Recognition of a helical face of FlgN by a nanobody

A phenylalanine lies among leucines and isoleucines on a helical face of FlgN, a Staphylococcus flagellar protein. Acidic side chains border this greasy patch, both along a helix and in an adjoining loop. The binder modelled against it is a nanobody.

Target: MSKLHNEVKETQSLVDDIEKLGYKALDKDDLELINKFIEALEPYLQTVDSTINALENKLNDKYCGETEKELLFYNYKSRELHRLVPELKKHAINTKASLVAQGGYHGNSEVVRSA

Starting binder: QVQLQESGGGLVQAGGSLRLSCAASAAISSFFLVGWYRQAPGKERAAAAAAIGRRPVSAADSVKGRFTISRDNAKNTVYLQMNSLKPEDTAVYYCAALSVDGGLPWYWGQGTQVTVSS

Computed backbone of the complex, before any changes:
């Protein structure tokens, strides 16, 4: 498996965990980091889409079952990430609006644990 | 390049505890995610505990209530407290971090072995 394959897999797992938490778990103190993450996702998706194009070209040149499996993997991940970016932006906007209306939120301690 | 270095692994009897440490060469507060991943023999690497900023976002069902992630920003160090260890917790444990700078690069430590004997 390529380095990109593993990174896409781990990034998707993280995104799934954020979605399960309902985005309300995102702290005001973390909002700037969340916005930076959202901004970084666009170039990241361009890299994934370029990889899809390269795999499609490779399959058109010569069929390979492993190449087809990788293409299916990247197509699925690209679709999921493209769906998620607007949702993350929406939740970041809603989180900011809620904090402004309520006068802020508090940060938790540096200790976190498995739930 | 960010370097992550794990320590604190070893052999422990079932029911015991270990605390893993991960020293980072850059400020921990600048990472989107810091966490601990593990890979048991014949299995894929999977999250054990992770945090986005200061909040937990991932915990395997098998470690719920037993593992606690924490950090000390002044020391650029992330910790994993592992309690009530079971033989199925035997794995190589990796410290991991995801930066938002430079296109979402993941940084990984070299891993530390945790072996839980029955």
């Amino acid at each position: 498996m390529s380095k990109l394959h593993n990174e896409v897999k781990e990034t998707q797992s993280l995104v799934d965990d954020i979605e399960k938490l309902g985005y309300k778990a995102l702290d005001k103190d973390d909002l700037e980091l969340i916005n930076k993450f959202i901004e970084a996702l666009e170039p990241y998706l361009q890299t994934v889409d370029s990889t899809i194009n390269a795999l499609e070209n490779k399959l058109n040149d010569k069929y390979c079952g492993e190449t087809e499996k990788e293409l299916l993997f990247y197509n699925y991940k690209s679709r999921e990430l493209h769906r998620l970016v607007p949702e993350l932006k929406k939740h970041a906007i809603n989180t900011k609006a809620s904090l402004v209306a309520q006068g802020g939120y508090h940060g938790n301690s540096e200790v976190v644990r498995s739930a | 390049q960010v370097q992550l270095q794990e320590s604190g692994g070893g052999l422990v009897q079932a029911g015991g505890s270990l605390r893993l440490s991960c020293a980072a060469s850059a400020a921990i507060s600048s990472f989107f995610l810091v966490g601990w991943y593990r890979q048991a023999p014949g299995k894929e690497r999977a999250a054990a505990a992770a945090a986005i900023g200061r909040r937990p976002v991932s915990a395997a069902d098998s470690v719920k209530g037993r593992f606690t992630i924490s950090r000390d920003n002044a020391k650029n160090t992330v910790y994993l407290q592992m309690n009530s260890l079971k033989p199925e917790d035997t794995a190589v444990y990796y410290c991991a971090a995801l930066s938002v700078d430079g296109g979402l690069p993941w940084y990984w430590g070299q891993g530390t072995q945790v072996t839980v004997s029955s």

Every structure and binding effect here comes from computation, not measurement. Numbering runs sequentially along each chain and follows no antibody scheme. Mutations are always in the binder, and each round is made from the running best, initially the starting design.

Round 1 makes A59D+L98W+L104V. A59 has no lasting contact, L98 grazes target L14 and F37, and L104, in CDR3, rests against target F37, A40, L41 and Y44. The variant is predicted to bind far less tightly than the running best. It cannot be placed reliably. Tryptophan may crowd the interface and valine may fall short of it, but the effects are not separated.

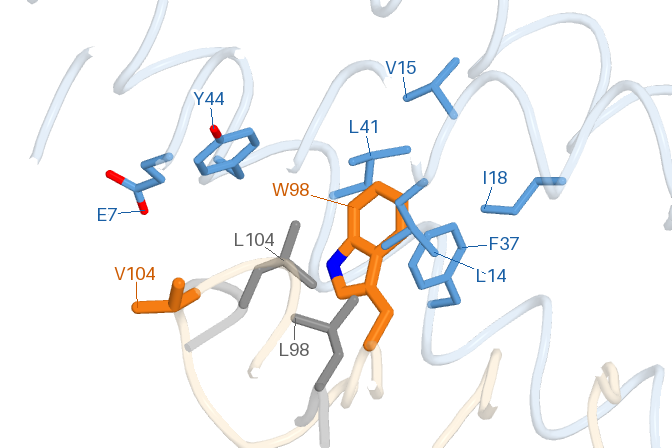
L98W and L104V near target L14, F37, L41 and Y44, with old side chains gray, new ones orange and target residues blue. Here and below, any dashes link polar atoms that lie close in one sampled model; the discussion ignores those that don't recur across predictions.

Round 2 makes S30G+F32Y+R54S. S30 brushes target L33; F32, in CDR1, nestles among target L14, I18, L33, I34 and F37; and R54, in CDR2, forms salt bridges with target D27 and D29. Applied to this binder, the set yields a much looser predicted complex. No dependable pose emerges. A hydroxyl in greasy surroundings and the loss of a charge pairing are both plausible costs.

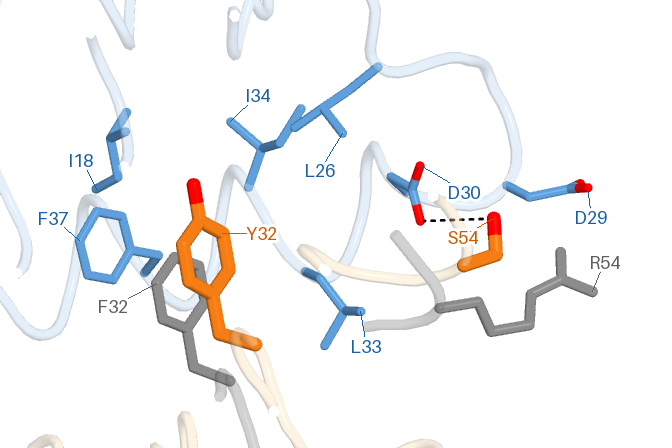
F32Y and R54S near target I18, D29, D30, L33, I34 and F37.

Round 3 makes G53E at a CDR2 glycine that just reaches target D30. Predicted binding suffers badly. The pose is uncertain, but glutamate would bring negative charge toward an acidic loop, and the turn may need glycine's small size or flexibility.

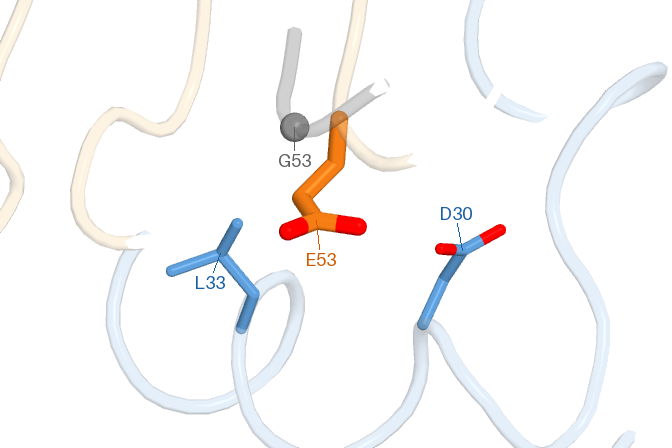
G53E beside target D30 and L33.

Round 4 makes F32G, removing the ring that lies among target L14, I18, L33, I34 and F37. The mutation is expected to lower affinity sharply. No convincing complex forms in the model, probably because glycine leaves the hydrophobic patch unfilled and loosens CDR1.

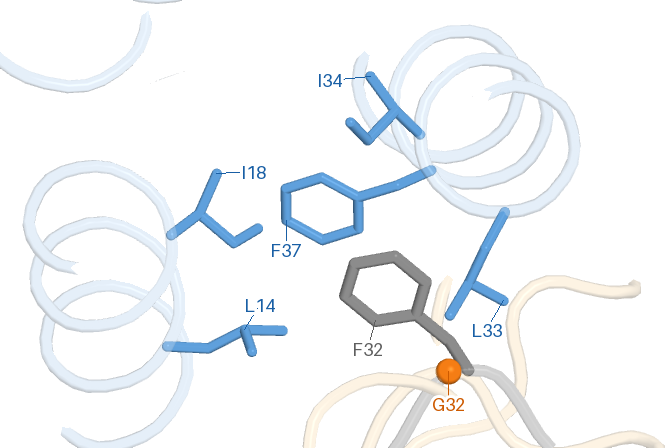
F32G with target L14, I18, L33, I34 and F37.

Round 5 makes S30I+G53K+A59Y. S30 and G53 skim target L33 and D30 respectively, while A59 has no regular partner. The computed result is a large loss relative to the running best. The binder's position is unresolved. Both charges have now fared poorly at 53, which suggests a constraint of space or backbone shape, although the other mutations could be responsible here.

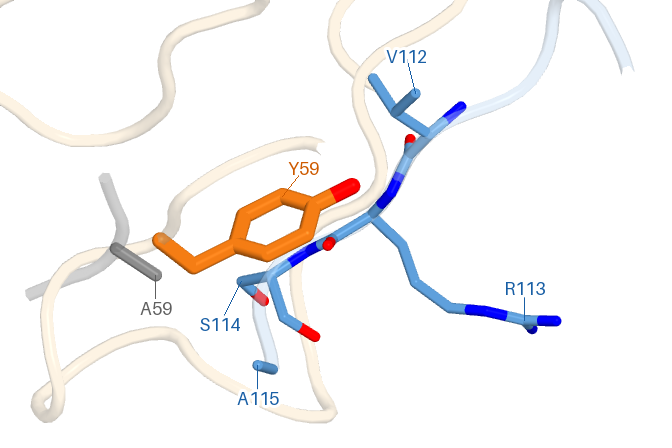
A59Y, overlaid on the earlier design's pose, near target V112, R113, S114 and A115.

Round 6 makes S30A+P56T+S58D. S30 grazes target L33, P56 makes no lasting contact, and S58, in CDR2, hydrogen-bonds to target D17. The modelled complex is less tight than the running best. The pose shifts: A30 still skims target L33, T56 stays clear, D58 only brushes target L21, and binder F32 leaves target L14. Repulsion between the new aspartate and target D17 is a likely contributor.

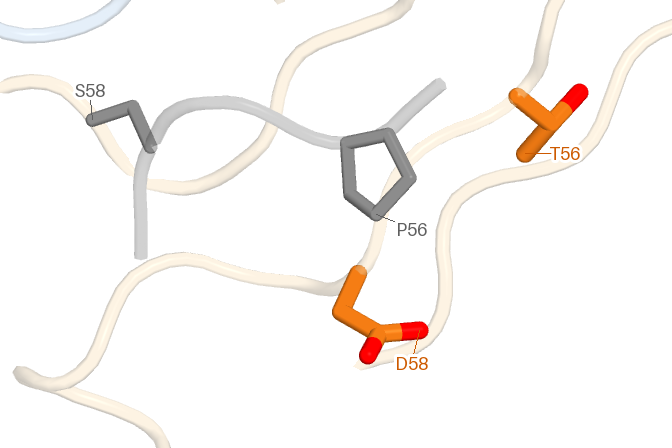
S58D and P56T, with the old binder overlaid on the new pose and no target residue near enough to draw.

Round 7 makes G53R+L98Y+V100I. G53 lightly meets target D30, L98 grazes target L14 and F37, and V100, in CDR3, leans on target K36 and F37. Together they yield a far weaker predicted binder. There is no trustworthy pose to inspect. Each mutation adds bulk, so crowding is a reasonable guess.

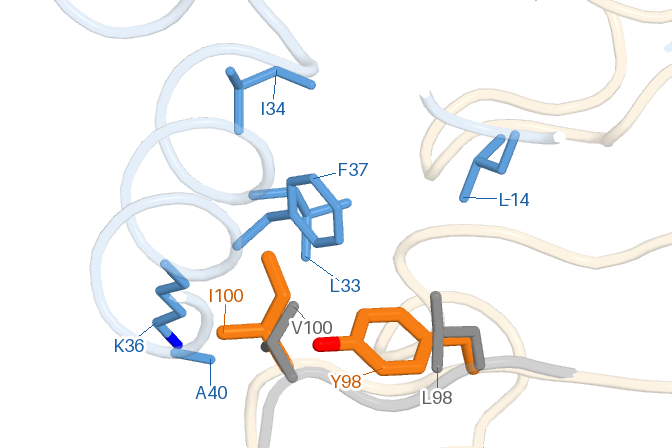
V100I and L98Y, overlaid on the earlier design's pose, near target L14, K36, F37 and A40.

Round 8 makes F32L, replacing the ring set among target L14, I18, L33, I34 and F37. Predicted binding is essentially unaffected, and the running best stands. Leucine keeps those neighbours except I18. Set beside the glycine result, this suggests that the position needs hydrophobic volume but not aromaticity.

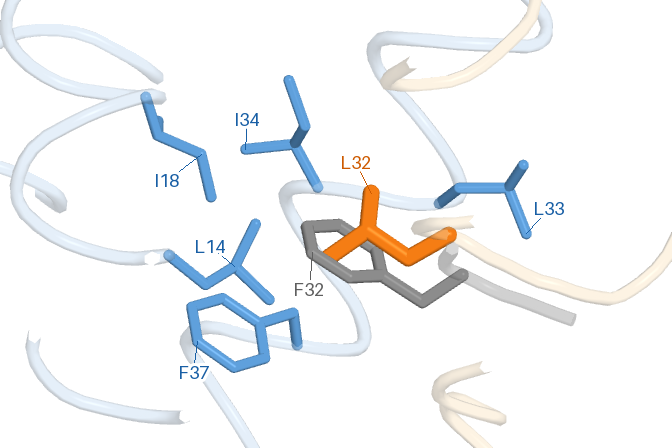
F32L with target L14, I18, L33, I34 and F37.

Round 9 makes F32Q+V100R+G103K. F32 occupies the greasy patch, V100 meets target K36 and F37, and G103, in CDR3, skims target Y44. The set is expected to reduce affinity severely. No pose is secure. Glutamine would put a polar amide among hydrocarbons, and arginine could repel target K36, though neither is tested alone.

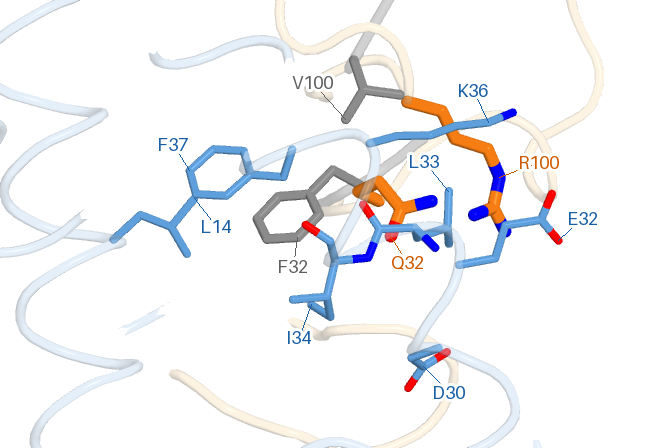
F32Q and V100R, overlaid on the earlier design's pose, near target L14, L33, I34, K36 and F37.

Round 10 makes S29L+R55W+V100S. S29 has no stable contact, and V100 touches target K36 and F37. R55, in CDR2, lies along target A25, L26 and D27, hydrogen-bonding to the A25 backbone and pairing with D27. The prediction is a heavy loss against the running best. The variant finds no reliable placement. Serine may give up useful hydrophobic contact, and tryptophan may fit the loop poorly.

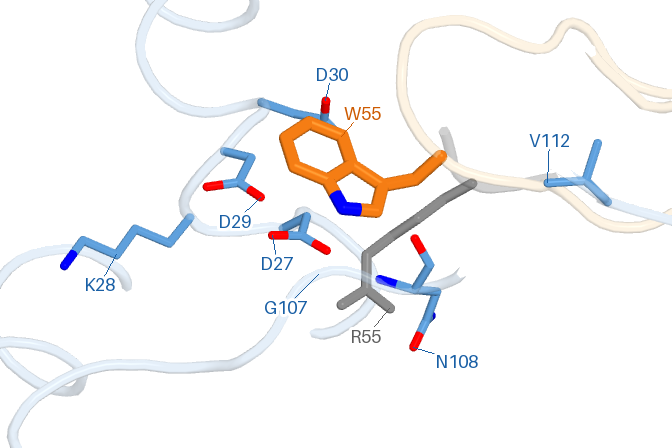
R55W, overlaid on the earlier design's pose, near target D27, K28, D29 and D30.

Round 11 makes L104I at the leucine resting on target F37, A40, L41 and Y44. This variant is predicted to bind less tightly than the running best. Its pose is uncertain. The isomers differ mainly in shape, so branching next to the backbone, which the earlier valine shares, probably suits this spot poorly.

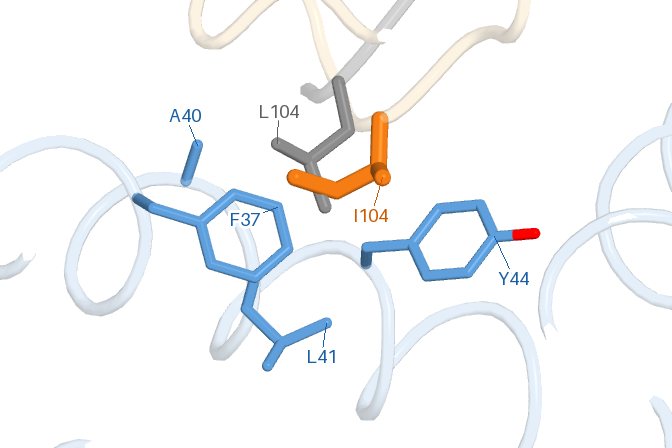
L104I with target F37, A40, L41 and Y44.

Round 12 makes G103S at the glycine that grazes target Y44. This yields a much looser binder in the prediction. No credible pose results, and so light a contact does not explain the loss. CDR3 may need a backbone conformation that favors glycine.

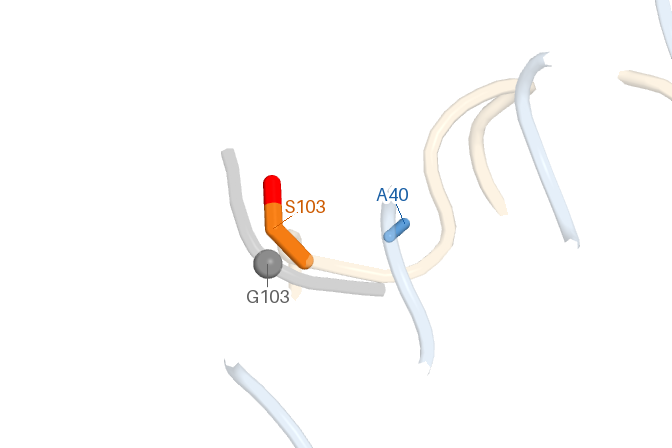
G103S, overlaid on the earlier design's pose, near target A40.

Round 13 makes F32L+I52F+R55F. F32 fills the greasy patch, I52 in CDR2 touches target L14 and I18, and R55 holds target A25, L26 and D27. Predicted binding improves, and the variant becomes the running best. In a shifted pose, L32 meets target L14, L33 and F37, while F52 spans target L14, I18, L21, L33 and I34. F55 covers target L21 and L26. Binder R54 takes over the hydrogen bond to the target A25 backbone and gains a salt bridge with D30, and binder V57 settles against target D17. Since F32L alone was neutral, the gain probably comes from wider hydrophobic coverage by the new rings, though their shares are unknown.

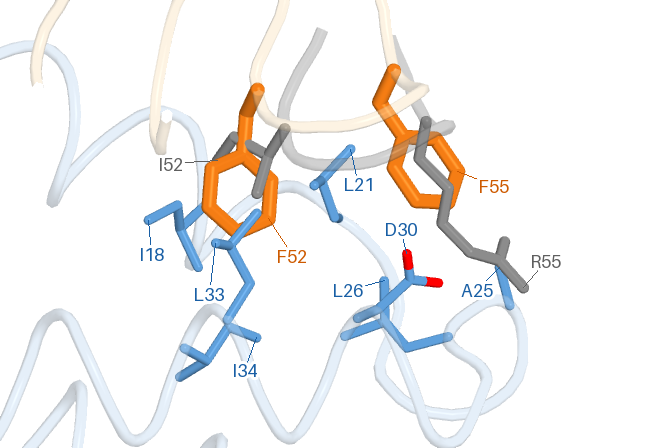
I52F and R55F with target I18, L21, A25, L26, L33 and I34.

Round 14 makes R54K+F55R+V57R. R54 engages the target A25 backbone, D27 and D30; F55 covers target L21 and L26; and V57 touches target D17. The set is expected to lower affinity. K54 pairs with target D27 and D29 and makes a backbone hydrogen bond with D30. R55 meets target A25 and L26, R57 bonds to target S13 and D17, and binder F52 loses target L33. The new polar contacts apparently fail to repay the lost hydrophobic cover, perhaps because charged groups are costly to strip of water.

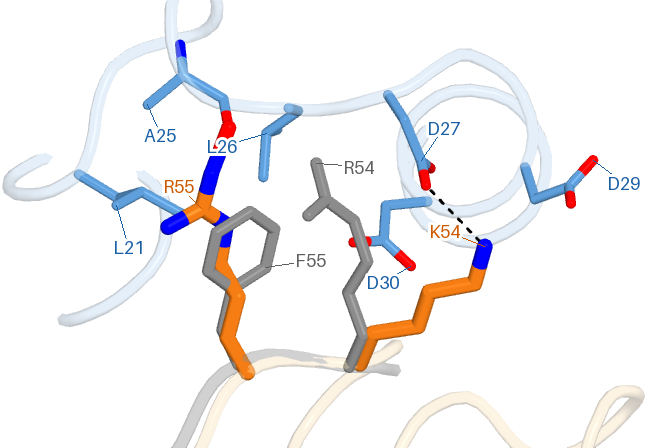
F55R and R54K with target L21, A25, L26, D27, D29 and D30.

Round 15 makes R54Y+V100L+W106F. R54 holds the acidic loop, V100 touches target K36, and W106, in CDR3, lies against target E7 and E10. The computed outcome is a large loss relative to the running best. The pose is unreliable. Tyrosine cannot form arginine's salt bridges, and phenylalanine offers less surface than tryptophan, but blame cannot be assigned.

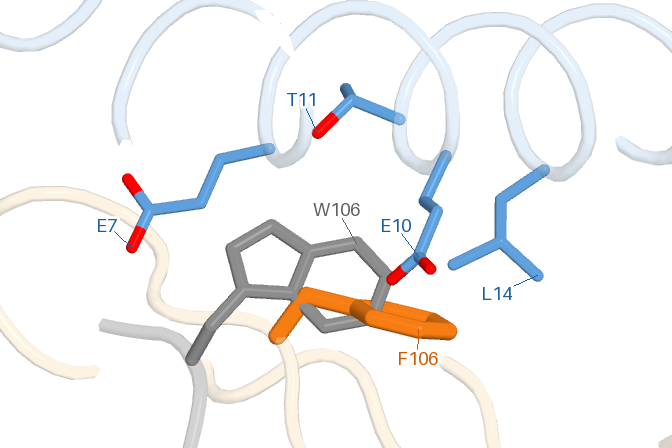
W106F with target E7, E10, T11 and L14.

Round 16 makes L32F+V57I+S58Q. L32 meets target L14, L33 and F37, V57 touches target D17, and S58 hydrogen-bonds to that same aspartate. The variant is predicted to bind about as tightly as the running best, which is retained. F32 now lies against target L33, K36, F37 and A40; I57 keeps D17, and Q58 lets it go. Binder F52 trades target L21 for F37, among other adjustments. The changes may offset one another, and the serine's hydrogen bond appears dispensable in this setting.

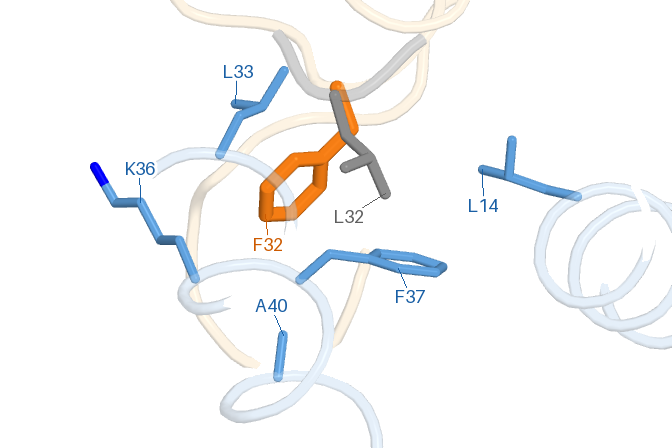
L32F with target L14, L33, K36, F37 and A40.

Round 17 makes P105R at a CDR3 proline with no lasting target contact. It yields a tighter predicted binder and becomes the running best. R105 also stays clear of the target. Binder S58 gains a backbone hydrogen bond with target D17 and binder V100 reaches target A40, while binder L32 and F52 lose target L14 and L21 respectively. These contacts offer no clear explanation; a freer loop or longer-range attraction to the acidic surface may help.

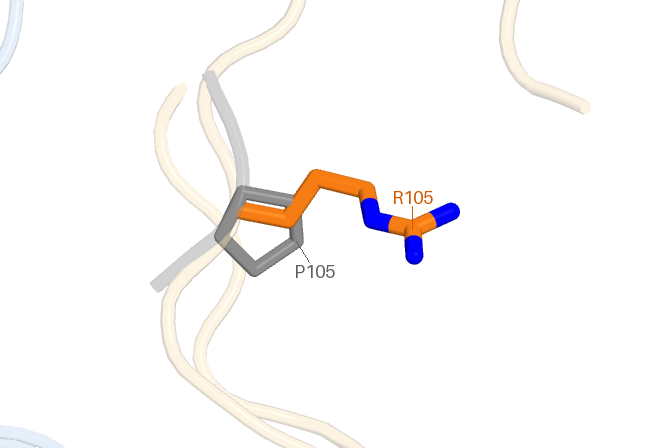
P105R, with no target residue near enough to draw.

Round 18 makes G53N+L98Y+V100G. G53 skims target L33, L98 grazes target L14 and F37, and V100 rests on target K36, F37 and A40. Predicted binding suffers greatly. The model gives no firm pose. Losing the valine's contacts, altering the glycine turn and enlarging position 98 could each contribute.

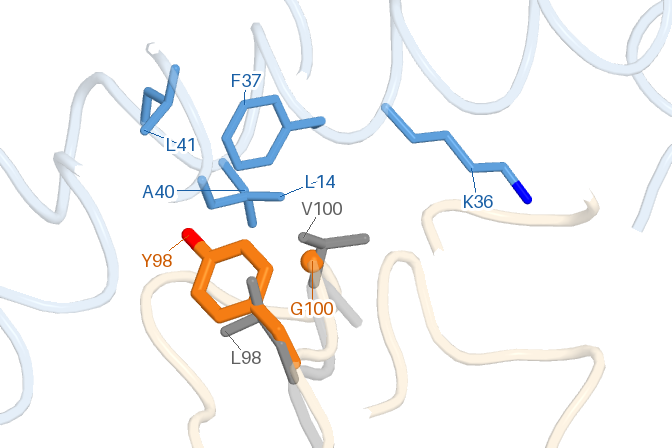
L98Y and V100G with target L14, K36, F37, A40 and L41.

The overall best is the round 17 design, carrying F32L+I52F+R55F+P105R. It is predicted to bind far better than the start, with a confidently modelled interface.

Final binder: QVQLQESGGGLVQAGGSLRLSCAASAAISSFLLVGWYRQAPGKERAAAAAAFGRFPVSAADSVKGRFTISRDNAKNTVYLQMNSLKPEDTAVYYCAALSVDGGLRWYWGQGTQVTVSS

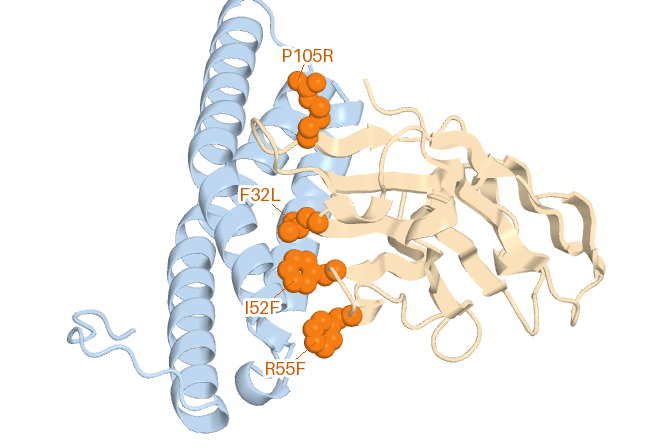
The whole final complex, with the target pale blue, the binder pale orange and the side chains that differ from the start as orange spheres.

The predictions favor broad hydrophobic coverage of this target. On the binder, that means leucine or phenylalanine at 32 against target L33 and F37, and leucine at 104 against target F37, A40, L41 and Y44. The phenylalanines at 52 and 55, introduced together, extend the cover over target L14, I18, L21, L26 and I34. Valine persists at 100, although its replacements were only tried alongside other mutations.

At the polar rim, the favored design keeps binder R54 beside target D27 and D30, S58 beside target D17, and W106 and W108 along the helix bearing target E7 and E10. Binder framework E44 pairs with target K9. Arginine is preferred to proline at binder 105, despite making no lasting contact.

The predictions argue against replacing binder glycines 53 and 103, emptying position 32, or branching the side chain next to the backbone at 104. With less certainty, because the mutations came in groups, they also disfavor polar groups at 32, large aromatics at 98, an acid at 58, and trading hydrophobic cover for extra salt bridges.